Biochemist: The target is a META domain-containing protein from Paracoccaceae.

Target sequence: MNRLLVTAVAMATLLPIGAGADEAPLSVWSIVAVSGTATENGAEIAFSADGHASGTSGCNRFSGAVSQQGDVLTLGPLASTRMACPEPLSSQEAAIFALLGQPLRVAVDLTTGSATLTAADGATLALQRRRQ

Starting antibody Fv: VH: EVKLVESGGGLVQPGGSLKLSCAASGITDSNAGMSWVRQTPEKRLEWVAYIFRRYNYSYYPDTVKGRFTISRDNAKNSLYLQMSSLRSEDTAMYYCARGGDDYFAQDGLDVWGAGTTVTVSS VL: DIQMTQSPSSLSASLGGKVTITCKASQDVLNFVAWYQHKPGKGPRLLIQYGSILGPDIPSRFTGSGSGRDYSFSISNLEPEDIAIYYCLQAHDGETFGGGTQLEIK

This is the structural model for those sequences.
């Protein structure tokens, strides 16, 4: 049975992974690839137990509400900062925001600390649990 | 822990130039960019420059654009501000600053130096 | 540019009391607001980030709140070391500081 970290964070039943001194009460994930392309400059997303997501694209900061029905994650409209970005960060940001704007199927591998968020067209965000 | 120390301030006449330095020690493995911020004699804080850590890409407000250039030397953990065409309104305490290790909070510069004073006066 | 209108410009309060400082943005800044403490001879100290998140090692008697264009910062149980200038900062689009608030404790 797939136990989704995002479900508990969003709906108060998720067991947090690797809470660190810097990141109470968040579950923090590196975004390590977007649609198979490795990310740069520390792209990251964190989920709080109260149904909030926040992070960085590697350039701009973003935040939004998050909810889950079954294994499908949905974020509300993303708020972001508006710094102009150098390439490849501009293209990376666009790809991350495009994916986060869609319903995403969640698959978590607790043994490796990895997760994959998959859009309906098969595009993916690859996540790795950040210990902190 | 990260510590920032500015230097290079001084007295300069209008139209002159000055280069500020910021030495960093104890740098963690952070992707955060770095900024220069100044405090005027009226105690107003103003952002004056930002540079990405790993990209040759920088920003300036219109008040200093074309006159100030931010640069870095990552091998020396150093940040610079080249100021030219200085005006009396550039008189201020200049601080270098960086976002913390928490990438979530780019709205927070949590590492600051103690500043270096620039006085632009006839 | 986004402007941050900070008020009051100065205030005075008693030890153990509570003070509140406000900043109003010229447009929605989506909680990308920080609050700083600045004392002579030192660099600013980050107190609050992302509207309400405490900085490292910051006591919980410092609080931040707000949304949209309207943000508040409070210090409860005032102590002598709280004498300083306090600034808000928006970081949604560029970086813009409020005009500052000088706190005195009588």

Structural biologist: Nothing here is measured; all structures and effects on binding are computed predictions.

Biochemist: Numbering each chain sequentially, does VL His92→Tyr/Glu95→Phe bind more tightly than the starting design?

Structural biologist: Yes, it is predicted to. VL His92 hydrogen-bonds to the backbone of target Ser80. Tyrosine packs against that serine instead, keeping both the packing and the backbone-to-backbone hydrogen bond with target Arg82. Its larger ring may cover this loop better. VL position 95 has no steady contact before or after, but could contribute indirectly. Both substitutions enter the baseline, our best design so far.

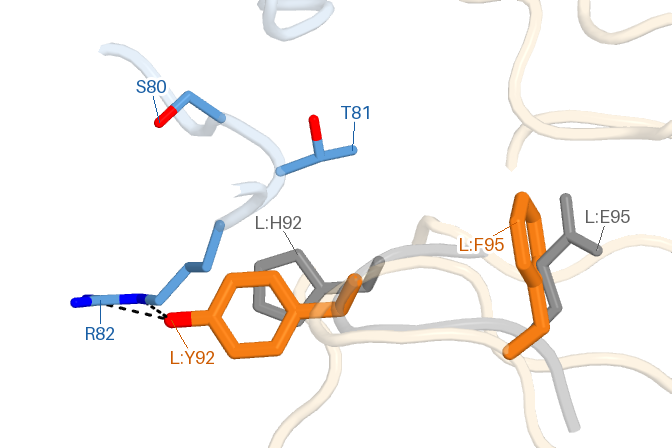
VL His92→Tyr/Glu95→Phe, with old side chains in gray, new ones in orange, and target Ser80, Thr81 and Arg82 in blue. These views use one predicted model apiece and draw its polar contacts as dashes; the description keeps to bonds found in a majority of the models.

Biochemist: How does VH Tyr50→Asn/Tyr59→Arg/Asp107→Ile with VL Tyr92→Ala compare with that baseline?

Structural biologist: It probably underperforms by a wide margin. VH Tyr50 and Tyr59 normally lie against target Met83, VH Asp107 against target Arg61, and VL Tyr92 against target Ser80 and Arg82. The variant cannot be placed reliably, so its contacts are unknown. Removing so much aromatic surface along one target loop is a plausible cause.

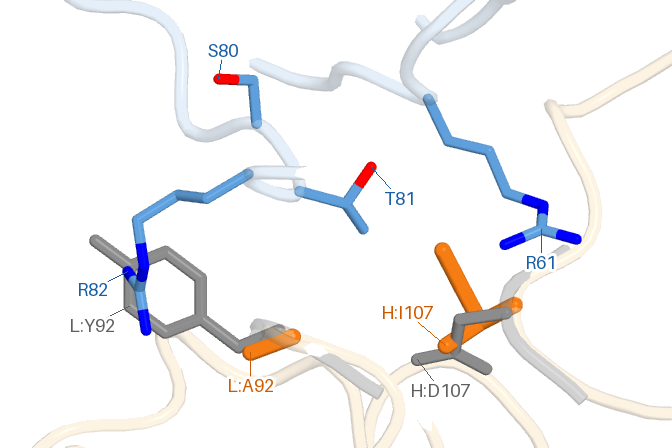
VL Tyr92→Ala and VH Asp107→Ile beside target Arg61, Ser80, Thr81 and Arg82.

Biochemist: Is VH Phe52→Asp/Tyr55→Lys/Tyr103→Arg with VL Asp93→Arg deleterious to binding?

Structural biologist: Yes, severely so in the prediction. VH Phe52 and Tyr55 cover a nonpolar patch around target Pro86 and Leu89, VH Tyr103 meets target Leu26, and VL Asp93 meets target Arg82. No trustworthy arrangement emerges afterward. I suspect that charges are costly to bury against those nonpolar residues, and that VL Arg93 would repel target Arg82.

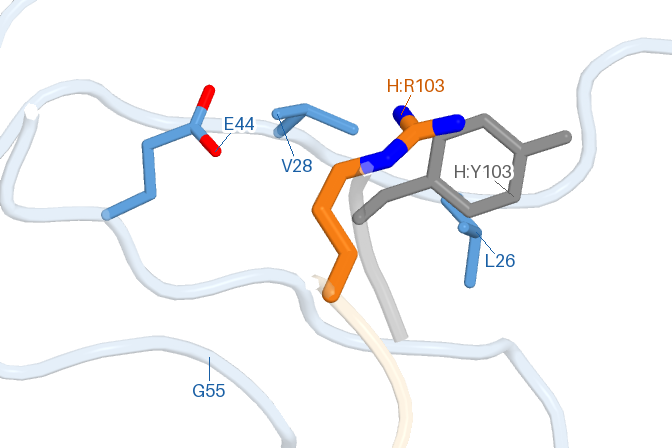
VH Tyr103→Arg with target Leu26, Val28, Glu44 and Gly55.

Biochemist: Does VH Gly99→Trp/Tyr103→Pro/Asp107→Phe with VL Ile53→Arg favor binding or disfavor it?

Structural biologist: It favors predicted binding, and all four substitutions join the baseline. Where VH Tyr103 touches target Leu26, proline settles against target Val28, Glu44 and Ala46, and its backbone hydrogen-bonds to target Ser54. Its rigidity may steady CDR-H3.

VH Trp99 reaches target Arg61, which glycine does not, and VH Phe107 takes over aspartate's contact there. Aromatic rings generally suit arginine's flat, positive end. VL Arg53 adds a hydrogen bond to target Ser63, where isoleucine has no steady contact. The trial cannot say which change matters most.

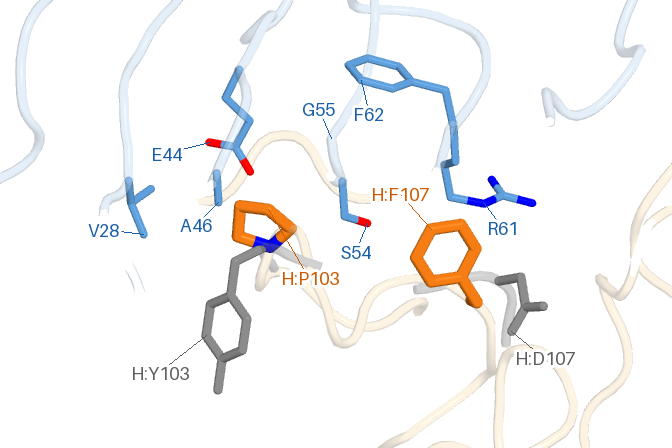
VH Tyr103→Pro/Asp107→Phe among target residues including Val28, Glu44, Ala46, Ser54 and Arg61.

Biochemist: Is VH Phe52→Gly/Tyr57→Phe/Tyr59→Val/Gln106→Gly likely to be harmful?

Structural biologist: Yes, it is expected to be very harmful. VH Gly52 gives up the ring's contacts with target Cys59, Pro86 and Leu89. VH Val59 only grazes target Met83 and Ala84, losing tyrosine's hydrogen bond to the latter's backbone. VH Gly106 keeps its backbone bond to target Arg61 but loses the packing. The binder shifts, and although VH Phe57 now reaches target Met83 and Leu89 as well as Pro86, that apparently cannot compensate.

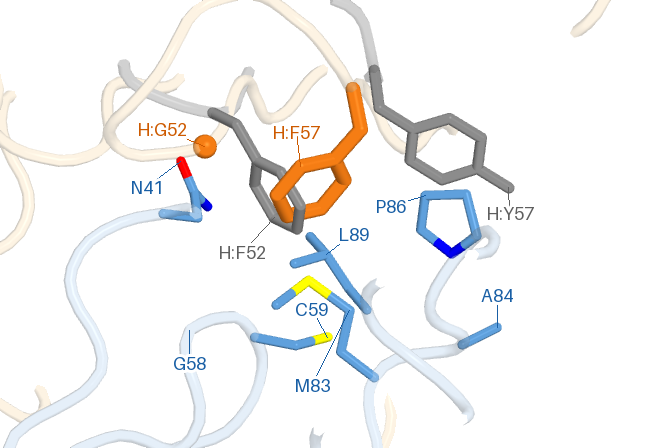
VH Phe52→Gly/Tyr57→Phe near target Cys59, Met83, Ala84, Pro86 and Leu89.

Biochemist: Does VH Asp102→Ser with VL Gly55→Ser bind more tightly than the baseline?

Structural biologist: No, predicted binding is essentially unchanged, so neither is kept. Neither position holds a steady target contact before or after, which may explain the tolerance, although VH Tyr55 does lose touch with target Pro86.

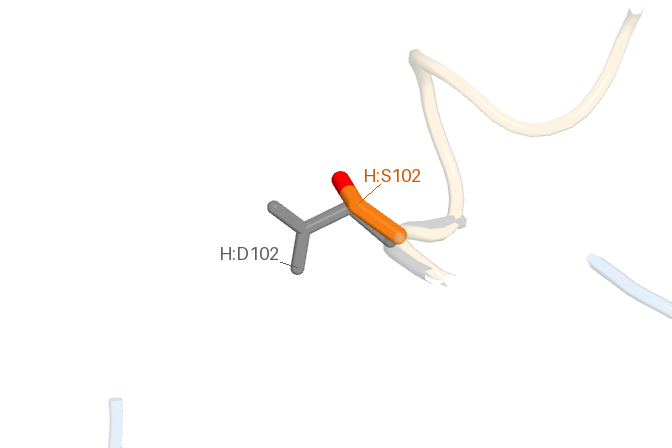
VH Asp102→Ser, with no target residue close enough to draw.

Biochemist: How would you evaluate VL Phe32→Leu/Asp93→Glu?

Structural biologist: It probably falls far below the baseline. Like phenylalanine, VL Leu32 meets target Ala79, Ser80 and Thr81. VL Glu93 keeps aspartate's charge but only brushes target Arg82. Elsewhere, VL Tyr92 loses target Ser80 and VH Pro103 loses target Glu44. A flat ring and a shorter acid may fit better, but these modest changes do not fully explain so large a drop.

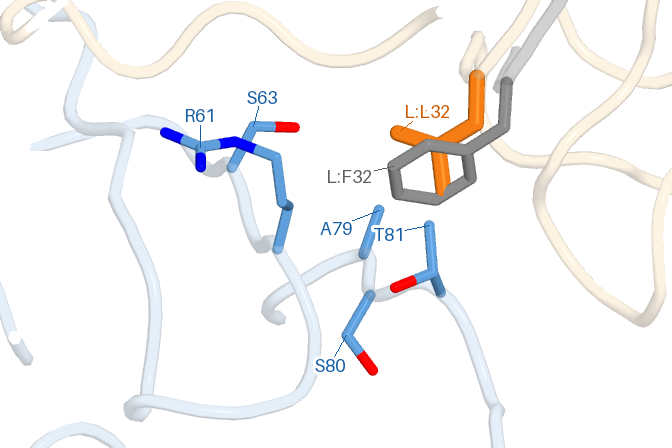
VL Phe32→Leu with target Arg61, Ser63, Ala79, Ser80 and Thr81.

Biochemist: Is VH Tyr57→Asn/Phe104→Asn deleterious?

Structural biologist: Yes, computed binding is weaker. VH position 57 still meets target Pro86. VH Phe104, however, spreads across a strand surface formed by target Leu26, Ala46, Phe47, Ser48, His52, Ala53 and Ser54, whereas asparagine scarcely reaches Leu26. The binder shifts, and VH Pro103 loses its bond to target Ser54. New hydrogen bonds elsewhere seem a poor exchange for that broad packing.

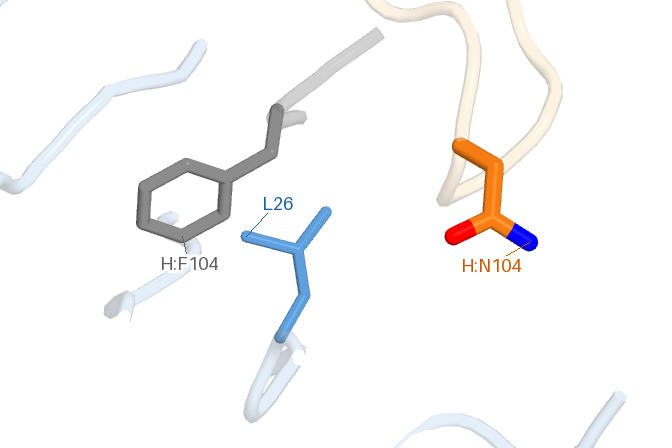
VH Phe104→Asn near target Leu26, with the old binder laid onto the new pose.

Biochemist: Does VH Arg54→Asp/Pro103→Asn with VL Phe32→Leu/Tyr50→Met favor binding?

Structural biologist: It strongly disfavors it, by prediction. VH Asn103 trades proline's packing and backbone bond for a glancing contact with target Leu26. Neighboring VH Phe104 loses target Ala46 and Phe47, consistent with proline positioning the loop. VL Leu32 also loosens from target Ala79 through Thr81. VH position 54 stays marginal, and VL Met50 keeps tyrosine's contact with target Ser63.

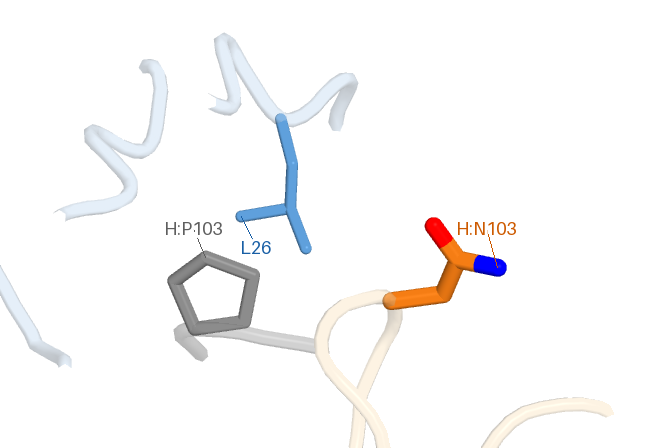
VH Pro103→Asn near target Leu26, with the old binder superimposed on the new pose.

Biochemist: Is VH Phe104→Ala with VL Leu30→Met likely to do harm?

Structural biologist: Yes, the prediction is weaker binding. VH Ala104 makes no steady contact, presumably because a methyl group cannot reach the strands that the ring covers. VH Trp99 and Gln106 also stop packing against target Arg61. VL Met30 meets target Ala79 more fully than leucine does, but evidently recovers too little.

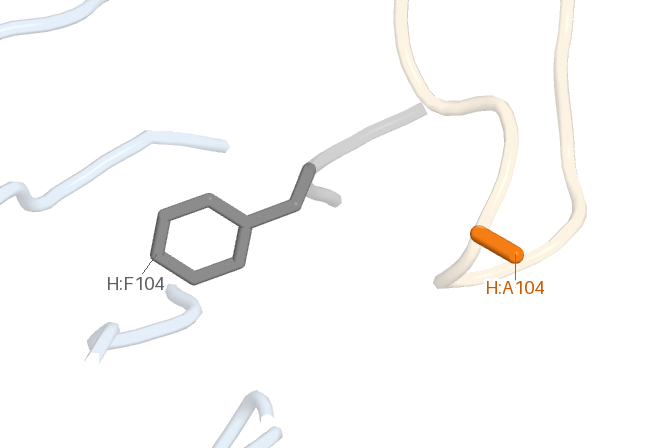
VH Phe104→Ala, with the old binder laid onto the new pose and no target residue near enough to draw.

Biochemist: Does VH Asp29→Ile with VL Gly55→Ser tighten binding?

Structural biologist: No, modelled binding stays about the same, and the baseline stands. Neither position steadily engages the target in either form. VH Arg53 gains hydrogen bonds to the backbone of target Asn41 and Gly42, while VH Asn31 loses its contact with that glycine. Extra hydrogen bonds need not mean a better design.

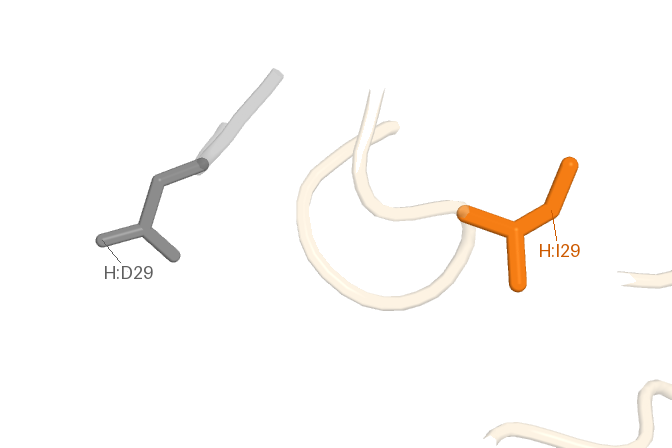
VH Asp29→Ile, with the old binder overlaid on the new pose and no target residue within drawing range.

Biochemist: How does VH Phe104→Leu/Phe107→Leu with VL Tyr92→Phe/Asp93→Tyr fare?

Structural biologist: It probably does far worse than the baseline. VH Leu104 retains only target Leu26. VH Leu107 just skims target Arg61, which VH Trp99 also loses. VL Phe92 and Tyr93 still meet target Arg82, but the packing of VL Tyr92 against target Ser80 and Thr81 is gone. Being hydrophobic seems insufficient here; shape, and perhaps the tyrosine hydroxyl, may matter too.

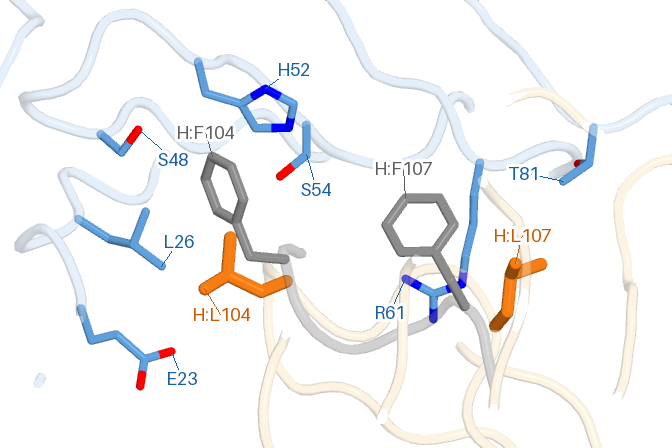
VH Phe104→Leu/Phe107→Leu with target residues including Leu26, His52, Ser54, Arg61 and Thr81.

Biochemist: Is VH Asp102→Gly with VL Phe32→Tyr deleterious?

Structural biologist: Yes, it is predicted to weaken binding. VL Tyr32 keeps phenylalanine's packing and adds hydrogen bonds to the backbone of target Arg61 and Ala79. VH position 102, previously unengaged, bonds to target Arg61 through its own backbone. However, VH Trp99 loses that arginine and VH Pro103 loses target Glu44. The contacts give no clear explanation; glycine might loosen the loop, or the hydroxyl might be costly to bury.

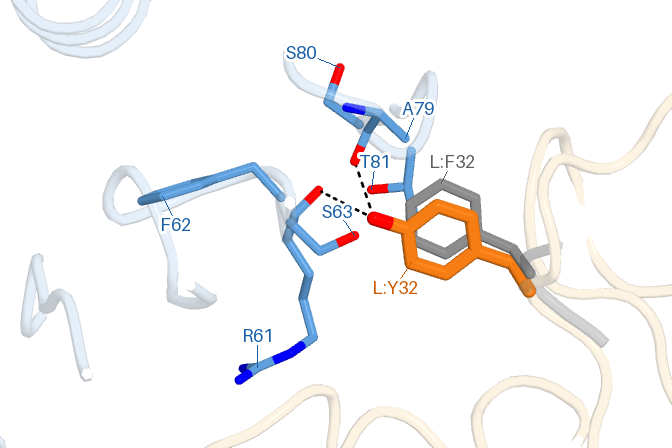
VL Phe32→Tyr beside target Arg61 through Ser63 and Ala79 through Thr81.

Biochemist: Does VH Phe104→Ile with VL Phe95→Leu favor or disfavor binding?

Structural biologist: It disfavors computed binding. Of the ring's partners, VH Ile104 keeps only target Leu26, suggesting that a branched side chain covers this surface poorly. VL Leu95 loses phenylalanine's faint contacts with target Arg61 and Met83. VH Gln106 and Phe107 also stop packing against that arginine, and either substitution could be responsible.

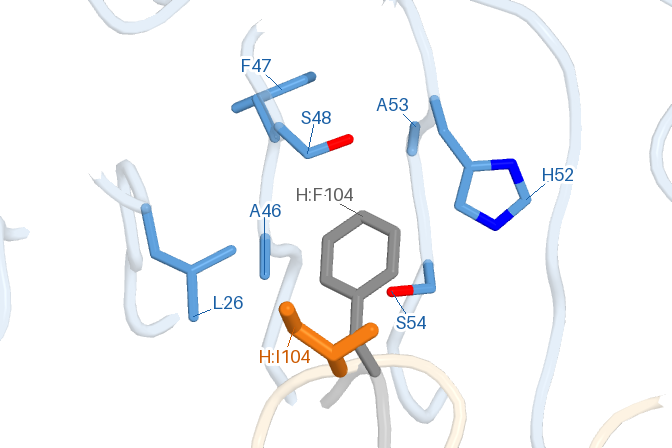
VH Phe104→Ile with target Leu26, Ala46 through Ser48 and His52 through Ser54.

Biochemist: Is VH Asn31→Glu/Phe52→His/Phe104→His with VL Tyr92→His likely to be harmful?

Structural biologist: Yes, a large loss is expected. VH His52 keeps target Cys59 but loses Pro86 and Leu89, and VH His104 keeps only target Leu26. A smaller, more polar ring seems to suit neither patch. VL His92 returns to its starting contacts, and VH Glu31 hardly reaches target Gly42, where asparagine packs. The binder shifts, breaking the bond from VH Tyr59 to target Ala84.

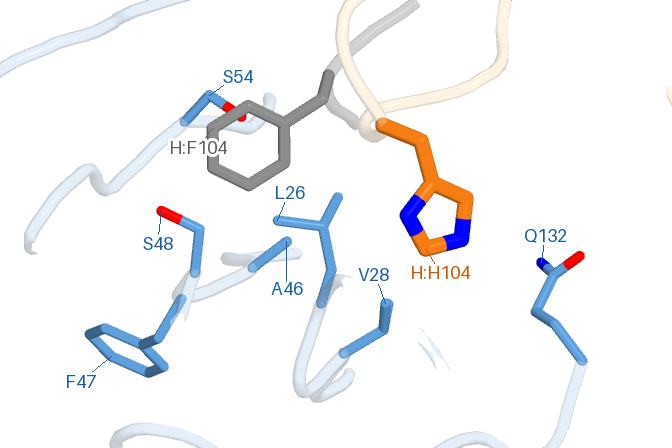
VH Phe104→His near target Leu26, Val28, Ala46, Phe47, Ser48 and Ser54.

Biochemist: Does VH Asn31→Trp/Tyr59→Ser/Phe104→Tyr with VL Tyr92→Arg bind more tightly?

Structural biologist: No, predicted binding is much weaker. VH Trp31 loses target Gly42, and VH Ser59 loses target Met83 and Ala84. VH Tyr104 meets only target Leu26 and Val28, so even an added hydroxyl may displace the ring. VL Arg92 keeps the backbone bond to target Arg82 but brings like charges together. Any of these could contribute.

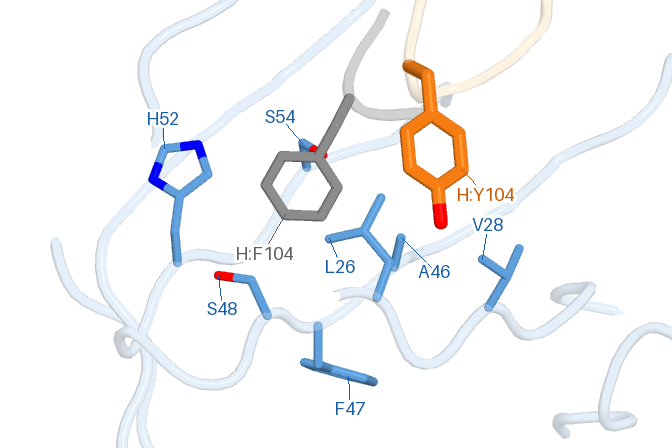
VH Phe104→Tyr with target residues including Leu26, Val28, Ala46, His52 and Ser54.

Biochemist: Which design is best overall?

Structural biologist: The one from the fourth trial, carrying VH Gly99→Trp/Tyr103→Pro/Asp107→Phe and VL Ile53→Arg/His92→Tyr/Glu95→Phe. It is predicted to bind far better than the start, with a confidently modelled interface.

Its sequence is: VH: EVKLVESGGGLVQPGGSLKLSCAASGITDSNAGMSWVRQTPEKRLEWVAYIFRRYNYSYYPDTVKGRFTISRDNAKNSLYLQMSSLRSEDTAMYYCARWGDDPFAQFGLDVWGAGTTVTVSS VL: DIQMTQSPSSLSASLGGKVTITCKASQDVLNFVAWYQHKPGKGPRLLIQYGSRLGPDIPSRFTGSGSGRDYSFSISNLEPEDIAIYYCLQAYDGFTFGGGTQLEIK

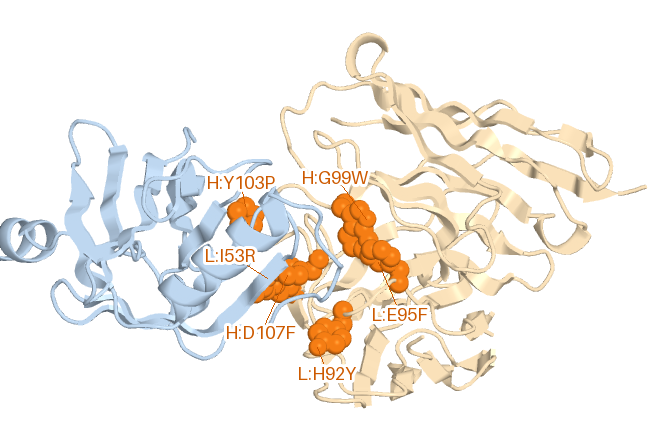
The whole final complex, with the target pale blue, the binder pale orange and side chains that differ from the start as orange spheres.

Biochemist: What does this target want from a binder?

Structural biologist: The predictions favor well-fitted aromatic packing, though every trial combines substitutions, so individual preferences are inferred. On the target's strands, they favor VH Phe104 beside a rigid VH Pro103. Around target Arg61, they favor the rings of VH Trp99 and Phe107 alongside VH Gln106, with VL Arg53 donating a hydrogen bond to nearby target Ser63.

Along target Ala79 through Arg82, they favor flat rings at VL Phe32 and Tyr92 and a short acid at VL Asp93. Target Met83 through Leu89 is best covered by VH Tyr50, Phe52, Tyr55, Tyr57 and Tyr59, the last also bonding to the target backbone.

They argue against shrinking these rings, replacing them with charges, or trading packing for hydrogen bonds. Even conservative swaps deserve caution: every variant replacing VH Phe104 or VL Phe32 fares worse, including those with tyrosine.